# Minibinder variants against a glyoxalase-like protein

The target is a glyoxalase-like domain-containing protein from Actinomycetes.

Target sequence: MPHRSRLAVLLLDLPPAHHAAGTAFWAGATGRTAAPDPADDSWASLGSLAGGLHLEVQRTGEGTPPRWHVDVETDDVPAEVARLETLGARRLADMGSFWQMTDPAGLVFCVVGVQTGEAFERYAVAWP

Starting binder sequence: GMKEHLEELVEEIKKNPEVYNALVKGDSTAFSEEFKLFAEKLEKRIGRKLSDEEYLLVMRYFRYAVRKLRKEYAEAQ

Computed backbone of the complex, before any changes:
């Protein structure tokens, strides 16, 4: 069954101890201003990059490691998870609306449904 | 405005057993299908298409709302 996917969001995961300093650093490093999500201030946008990639900050739980992760958006989450598993990804956690996974090196990423509207239609890659 | 429309659409979900059950019991496919419909309803209410930035914010709002519904559902079991 054909389906489409793309890298949609690059996320900076910051625990509370590092959240303010890390957000300020990456806002400065990219020349952007952090815009907290009005519905949930654990999320903040640093804006869009070329190719419709969004740069975001997530405040994570206490004691969690600071890290970068990516969101892969897709119009068929089960199909994309299965495709990525054939490439060596492993399921880490079922988050209900999306999956957390690791790549073969252990880098964490998420597989999510379409969340960027027009950019998905413009940039997504179709898979057989 | 936009926030009021979002709140009203979530209240509609709570009153629609078919949609509610799809979201609290369903998988990522059900979530994605219902989000697409949620976004389409929002666009009809505001009379325009969402920008890409707005679409992402609406997705985050929807994901947060569904997470709350799932928590309430789980606590009631």
């Amino acid at each position: 069954m054909p389906h489409r996917s793309r890298l949609a969001v690059l996320l900076l995961d910051l625990p509370p101890a590092h959240h303010a300093a890390g957000t300020a650093f990456w806002a400065g490093a990219t020349g952007r201003t952090a815009a907290p999500d009005p519905a949930d201030d654990s999320w903040a946008s640093l804006g869009s990059l070329a190719g419709g990639l969004h740069l975001e900050v997530q405040r994570t739980g206490e004691g969690t490691p600071p890290r970068w992760h990516v969101d892969v958006e897709t119009d068929d989450v089960p199909a994309e998870v299965a495709r990525l598993e054939t490439l060596g990804a492993r399921r880490l956690a079922d988050m209900g609306s999306f999956w957390q996974m690791t790549d073969p090196a252990g880098l964490v990423f998420c597989v999510v449904g379409v969340q960027t509207g027009e950019a998905f239609e413009r940039y997504a890659v179709a898979w057989p | 405005g936009m926030k009021e429309h979002l709140e009203e659409l979530v209240e509609e979900i709570k009153k629609n057993p078919e949609v509610y059950n799809a979201l609290v019991k369903g998988d990522s496919t059900a979530f994605s299908e219902e989000f697409k419909l949620f976004a389409e309803k929002l666009e009809k209410r505001i009379g325009r298409k969402l920008s890409d930035e707005e679409y992402l914010l609406v997705m985050r709002y929807f994901r947060y709302a569904v997470r709350k519904l799932r928590k309430e559902y789980a606590e009631a079991q």

All structures and outcomes below are computed predictions, not laboratory measurements.

## Design 1: L56Y

The starting binder is the first working design. L56Y replaces a leucine in its helix 4 that lies against target H54, E56 and Q115 and shares a backbone hydrogen bond with Q115. The variant is predicted to lose much of its affinity. No reliable binding position emerges, suggesting that the rigid ring is hard to accommodate in this sequence context.

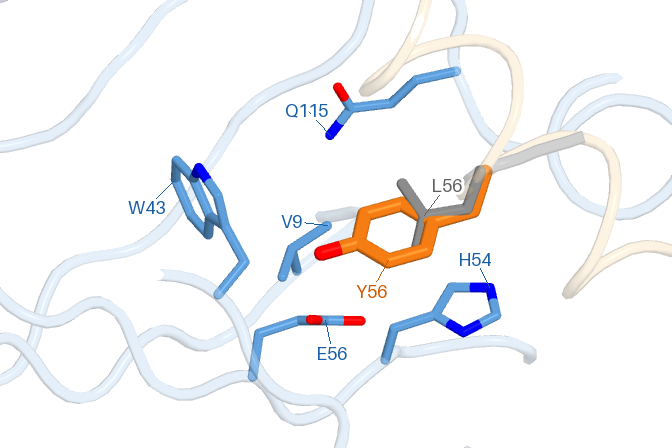
L56Y is overlaid on the earlier pose, with the old side chain gray, the new one orange, and target residues including H54, E56 and Q115 blue. The close-ups each come from a single predicted structure, whose polar contacts are dashed; the text goes by what most predictions agree on, which may be fewer bonds.

## Design 2: D27Y

D27Y changes a binder loop residue that grazes target G96. Against the target, this variant is expected to perform far worse than the working design. Its placement is uncertain, but a large ring may crowd the target's loop.

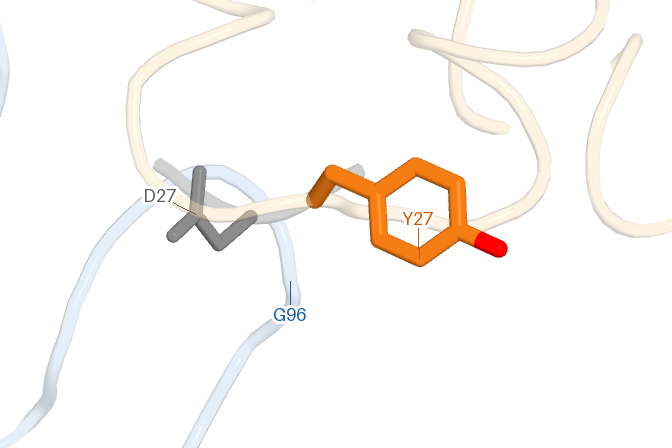
D27Y is overlaid on the earlier pose beside target G96.

## Design 3: M59L/R63L

M59L/R63L alters binder helix 4, where M59 rests on target Q115, and R63 touches target F98 and hydrogen-bonds to Q115. Once both edits are introduced, the modelled interaction weakens sharply. No dependable complex is predicted. Leucine cannot supply arginine's hydrogen bond, although the effects of the two edits cannot be separated.

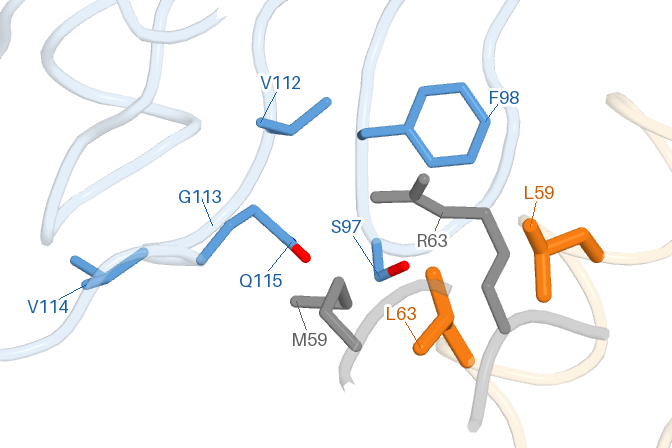
M59L/R63L appears with target residues including S97, F98 and Q115.

## Design 4: E53Y/R70A

E53Y/R70A also falls in helix 4. Binder E53 skims target S45, G47, S48 and H54, while binder R70 leans on target G96. Predicted affinity following these edits turns out far lower. The binder has no clear placement, and either edit could be responsible.

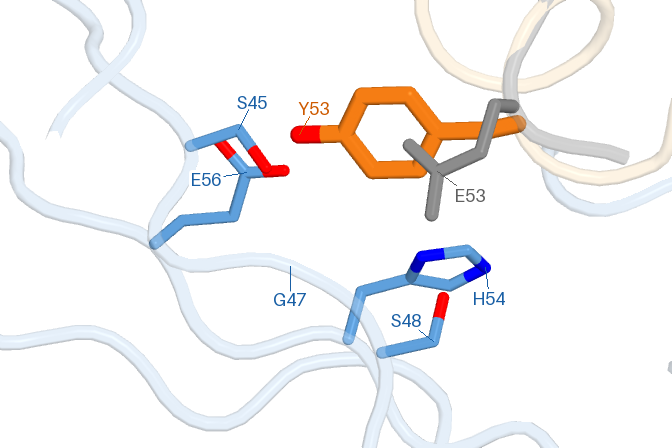
E53Y is overlaid on the earlier pose near target S45, G47, S48, H54 and E56.

## Design 5: R63Y

R63Y replaces only the binder arginine that meets target F98 and Q115. The variant is predicted to lose affinity. Its contacts are unresolved, but tyrosine probably cannot reproduce the flexible reach that lets arginine hydrogen-bond to Q115.

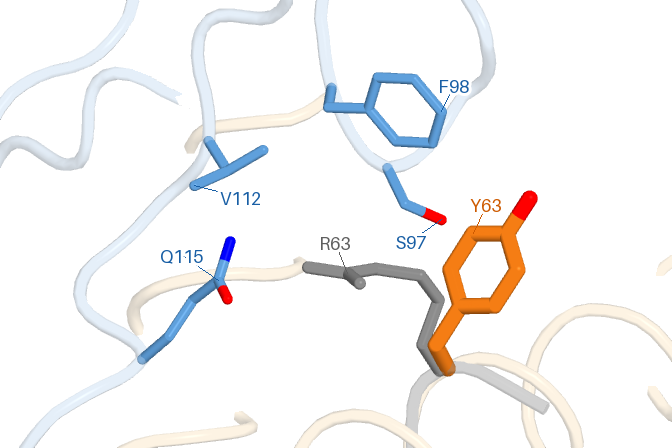
R63Y appears with target S97, F98, V112 and Q115.

## Design 6: F31Q

F31Q removes a ring in binder helix 3 that sits against target S97. The variant is expected to perform far worse than the working design. It finds no convincing position, perhaps because flexible, polar glutamine is a poor substitute for a flat, nonpolar surface.

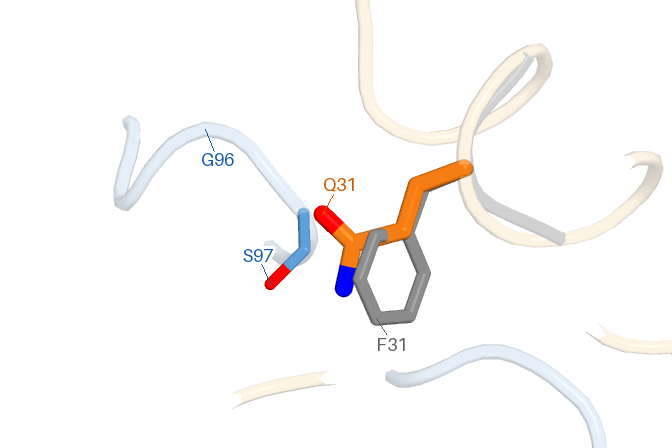
F31Q is overlaid on the earlier pose near target G96 and S97.

## Design 7: L56M

L56M changes the binder leucine beside target H54, E56 and Q115. Once it is introduced, the modelled interaction keeps about the same strength. Methionine retains H54 and E56 but trades Q115 for target T116, while binder R63 gains a hydrogen bond to target S97. These changes may offset one another, and the edit is not carried forward.

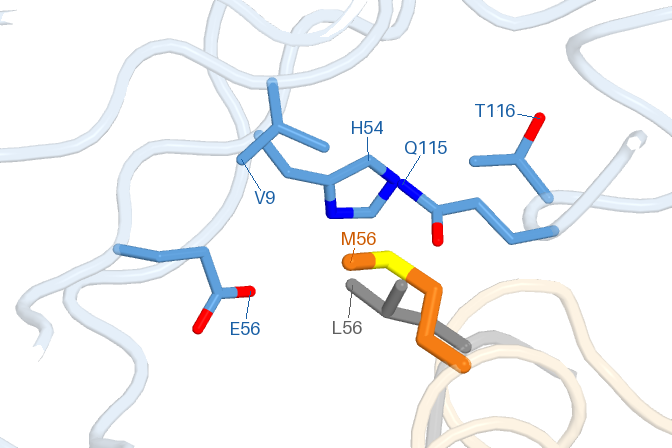
L56M appears with target V9, H54, E56, Q115 and T116.

## Design 8: D27L/S32F

D27L/S32F changes two lightly engaged binder residues: D27 by target G96, and S32 of helix 3 by target V77 and G113. Computed affinity turns out much lower. No trustworthy pose remains. Hydrophobic bulk may fit poorly here, though neither edit is tested alone.

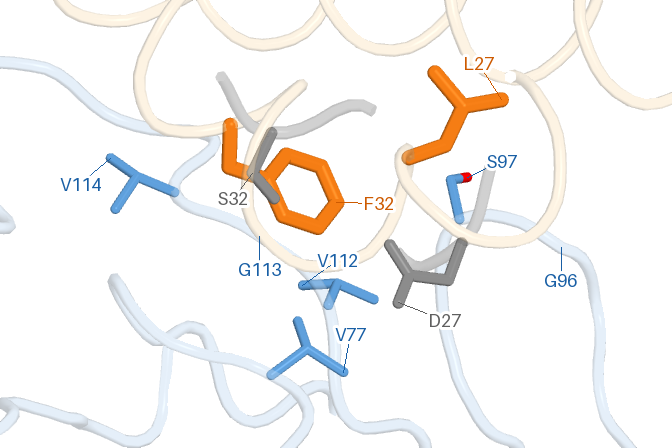
D27L/S32F appears with target residues including V77, G96 and G113.

## Design 9: R70K

R70K shortens the binder side chain resting on target G96 while keeping its positive charge. The variant is predicted to gain affinity and becomes the working design. Lysine only brushes G96, so the contacts do not explain the gain. A smaller charged group may simply sit more easily beside this loop.

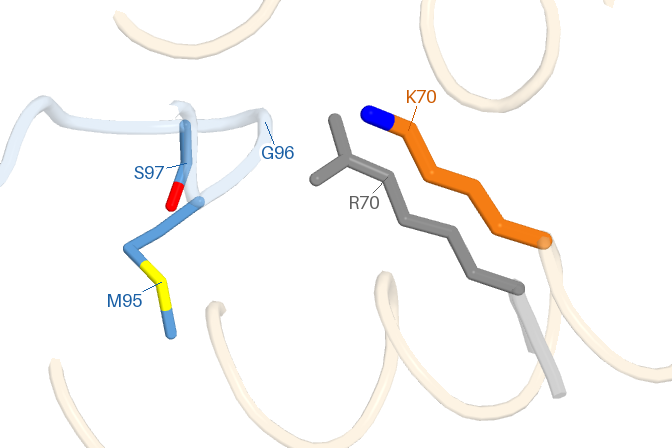
R70K appears with target M95, G96 and S97.

## Design 10: Y55Q

Y55Q replaces a tyrosine in binder helix 4 that lies along target Q115, T116 and G117. In the prediction, the variant performs far worse than the working design. It lacks a well-defined pose, suggesting that the broad ring helps seat the helix on this target loop.

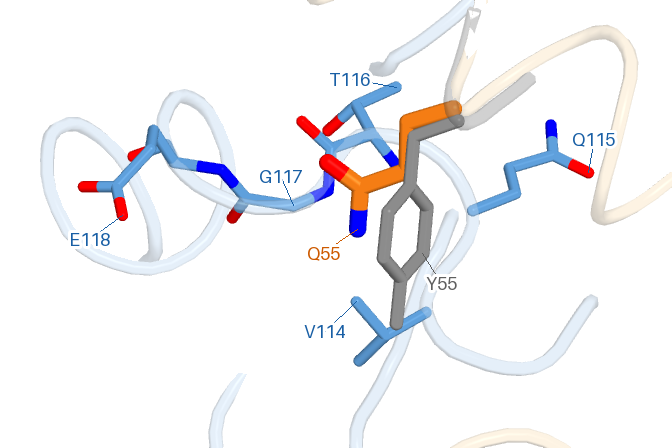
Y55Q is overlaid on the earlier pose along target V114 through E118.

## Design 11: Y64L

Y64L changes a residue in binder helix 4 that has no consistent contact with the target. Once it is introduced, the predicted interaction strengthens. Leucine lightly touches target A39, and binder Y55 gains contact with target V114. The smaller side chain may let the helix settle more closely. The working design now carries Y64L/R70K.

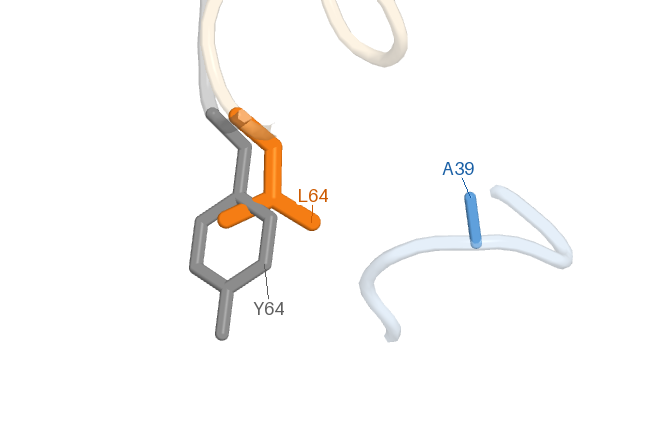
Y64L appears beside target A39.

## Design 12: L56Y

L56Y is now made alongside Y64L/R70K, where binder L56 still meets target H54, E56 and Q115. Predicted affinity turns out far lower. Again the binder cannot be placed reliably, so the two retained edits apparently do not suffice to accommodate the ring.

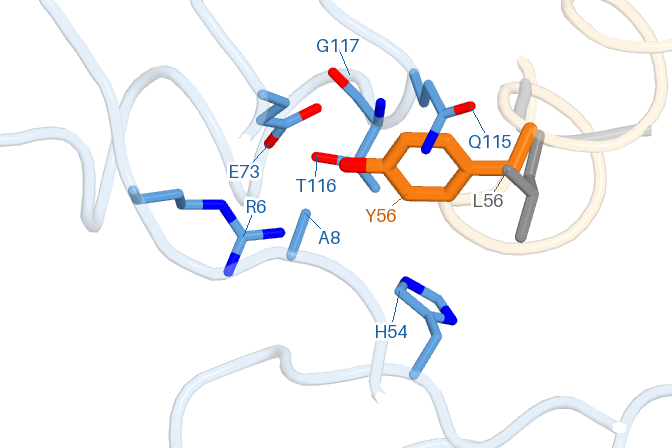
L56Y is overlaid on the earlier pose near target residues including H54, Q115 and T116.

## Design 13: D27G

D27G removes the binder side chain that grazes target G96. The variant is predicted to keep roughly the same affinity. Glycine lightly touches target D94 and G96. Neighboring binder S28 gives up target V77, G96 and S97 and instead hydrogen-bonds to target D94 and the F98 backbone. Glycine's flexibility plausibly permits this even exchange. The working design keeps D27.

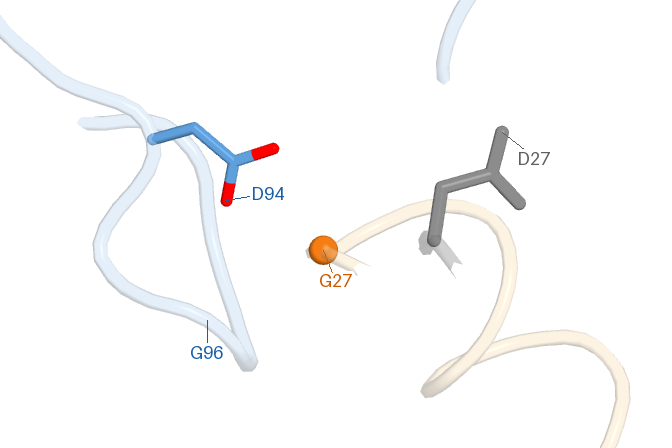
D27G appears with target D94 and G96.

## Design 14: F35W/E53N

F35W/E53N enlarges binder F35, a helix 3 residue just reaching target V114, and shortens binder E53, which now hydrogen-bonds to target H54 near the like-charged target E56. The variant is expected to perform far worse than the working design. Its pose is unresolved, and crowding by tryptophan or loss of the H54 bond could each contribute.

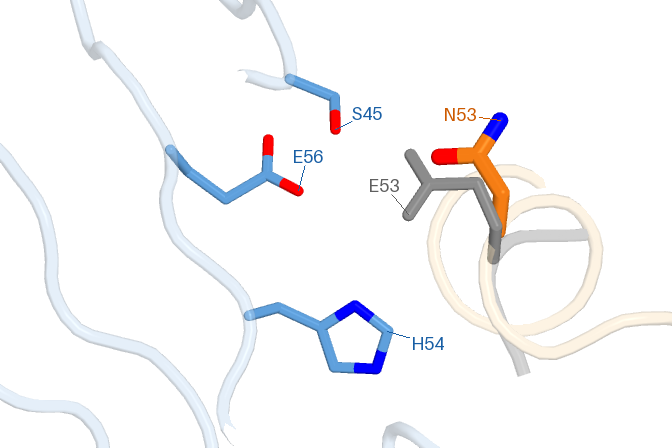
E53N is overlaid on the earlier pose near target S45, H54 and E56.

## Design 15: E53L

E53L changes only the binder glutamate beside target H54 and E56. Once it is introduced, the modelled interaction weakens greatly. No credible arrangement emerges. The hydrogen bond to H54 seems to matter more than any relief of repulsion from E56.

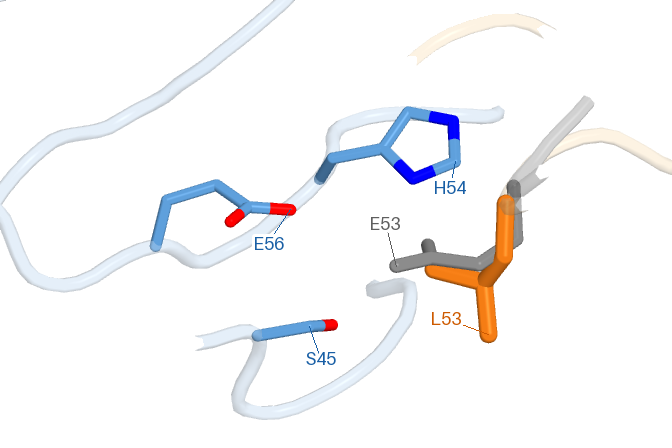
E53L is overlaid on the earlier pose near target S45, H54 and E56.

## Design 16: F31Y

F31Y adds a hydroxyl to the binder ring resting on target S97. Computed affinity following this edit turns out much lower. The binder's position becomes uncertain. Taken with F31Q, this suggests that the site tolerates polar groups poorly, even when the ring remains.

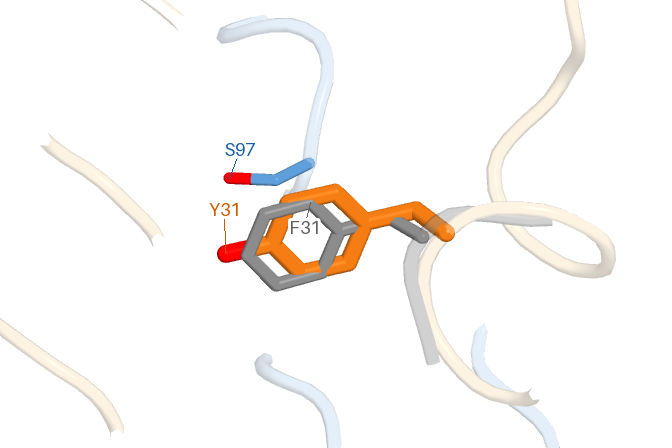
F31Y is overlaid on the earlier pose beside target S97.

## Design 17: Y55E

Y55E puts an acid in place of the binder ring spanning target V114 through G117. The variant is predicted to lose much of its affinity. The binder adopts a different pose, in which E55 makes no lasting target contact. As with Y55Q, loss of the ring's packing surface is the likely cause.

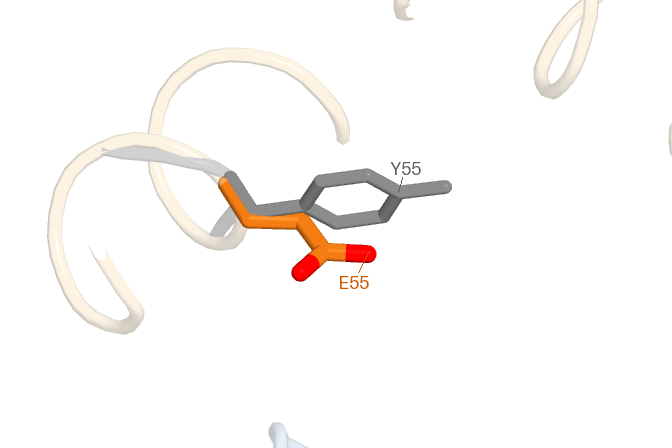
Y55E is shown with the earlier binder overlaid on the variant's pose, without target residues.

## Design 18: D27G/L56Y

D27G/L56Y changes both the binder aspartate near target G96 and the binder leucine against target H54, E56 and Q115. The variant is predicted to perform better than the working design, and both edits are kept.

Binder Y56 contacts the same target residues and hydrogen-bonds to E56, although the backbone bond to Q115 is gone. Binder G27 brushes target D94 and G96. Binder S28 gains hydrogen bonds to D94 and contact with target F98, giving up target V77 and its backbone bond to G96. Binder D52 no longer rests against target A119.

On this same background, D27G alone is neutral and L56Y alone is strongly unfavorable, so the gain belongs to the pair. A more flexible loop may let the binder shift enough to seat the tyrosine.

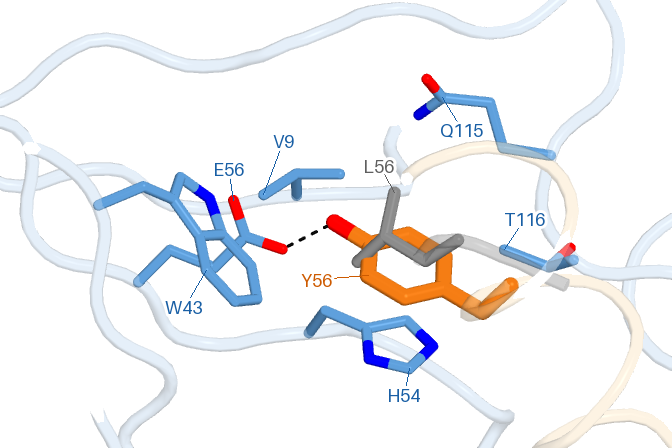
L56Y appears with target V9, W43, H54, E56, Q115 and T116.

## The best design and what the target favors

Design 18, carrying D27G/L56Y/Y64L/R70K, is the best overall. It has a well-defined modelled interface and is predicted to bind far better than the starting binder.

Final binder sequence: GMKEHLEELVEEIKKNPEVYNALVKGGSTAFSEEFKLFAEKLEKRIGRKLSDEEYYLVMRYFRLAVRKLKKEYAEAQ

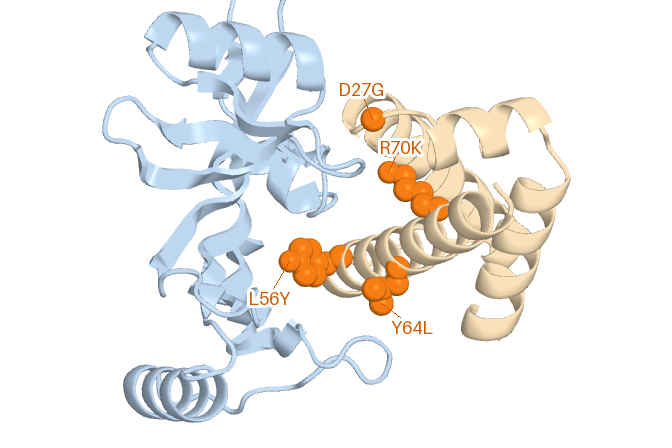
The final complex shows the target in pale blue and the binder in pale orange, with side chains that differ from the start as orange spheres.

The predictions favor an interface carried mainly by binder helix 4. They prefer aromatic Y55 along target V114, Q115 and G117, glutamate at binder position 53, and the long, polar R63 bonding to target S97 and Q115. Binder M59 also lies against Q115. Binder D52 bonds to the backbone of target E118 and A119, and binder R60 and R67 form salt bridges with target D37 and D40, respectively, though no edit tests these three.

In binder helix 3, the predictions favor nonpolar F31 against target S97. Nearby, binder S28 hydrogen-bonds to target D94 and W99, and binder T29 touches target P78. Elsewhere in the binder, leucine is preferred over tyrosine at position 64 and lysine over arginine at 70. Position 56 accepts leucine or methionine, while tyrosine is favored there only with glycine at 27.

The predictions argue against polar replacements for binder F31 or Y55, a bulky residue at position 27, and giving up the hydrogen-bonding side chains of E53 or R63.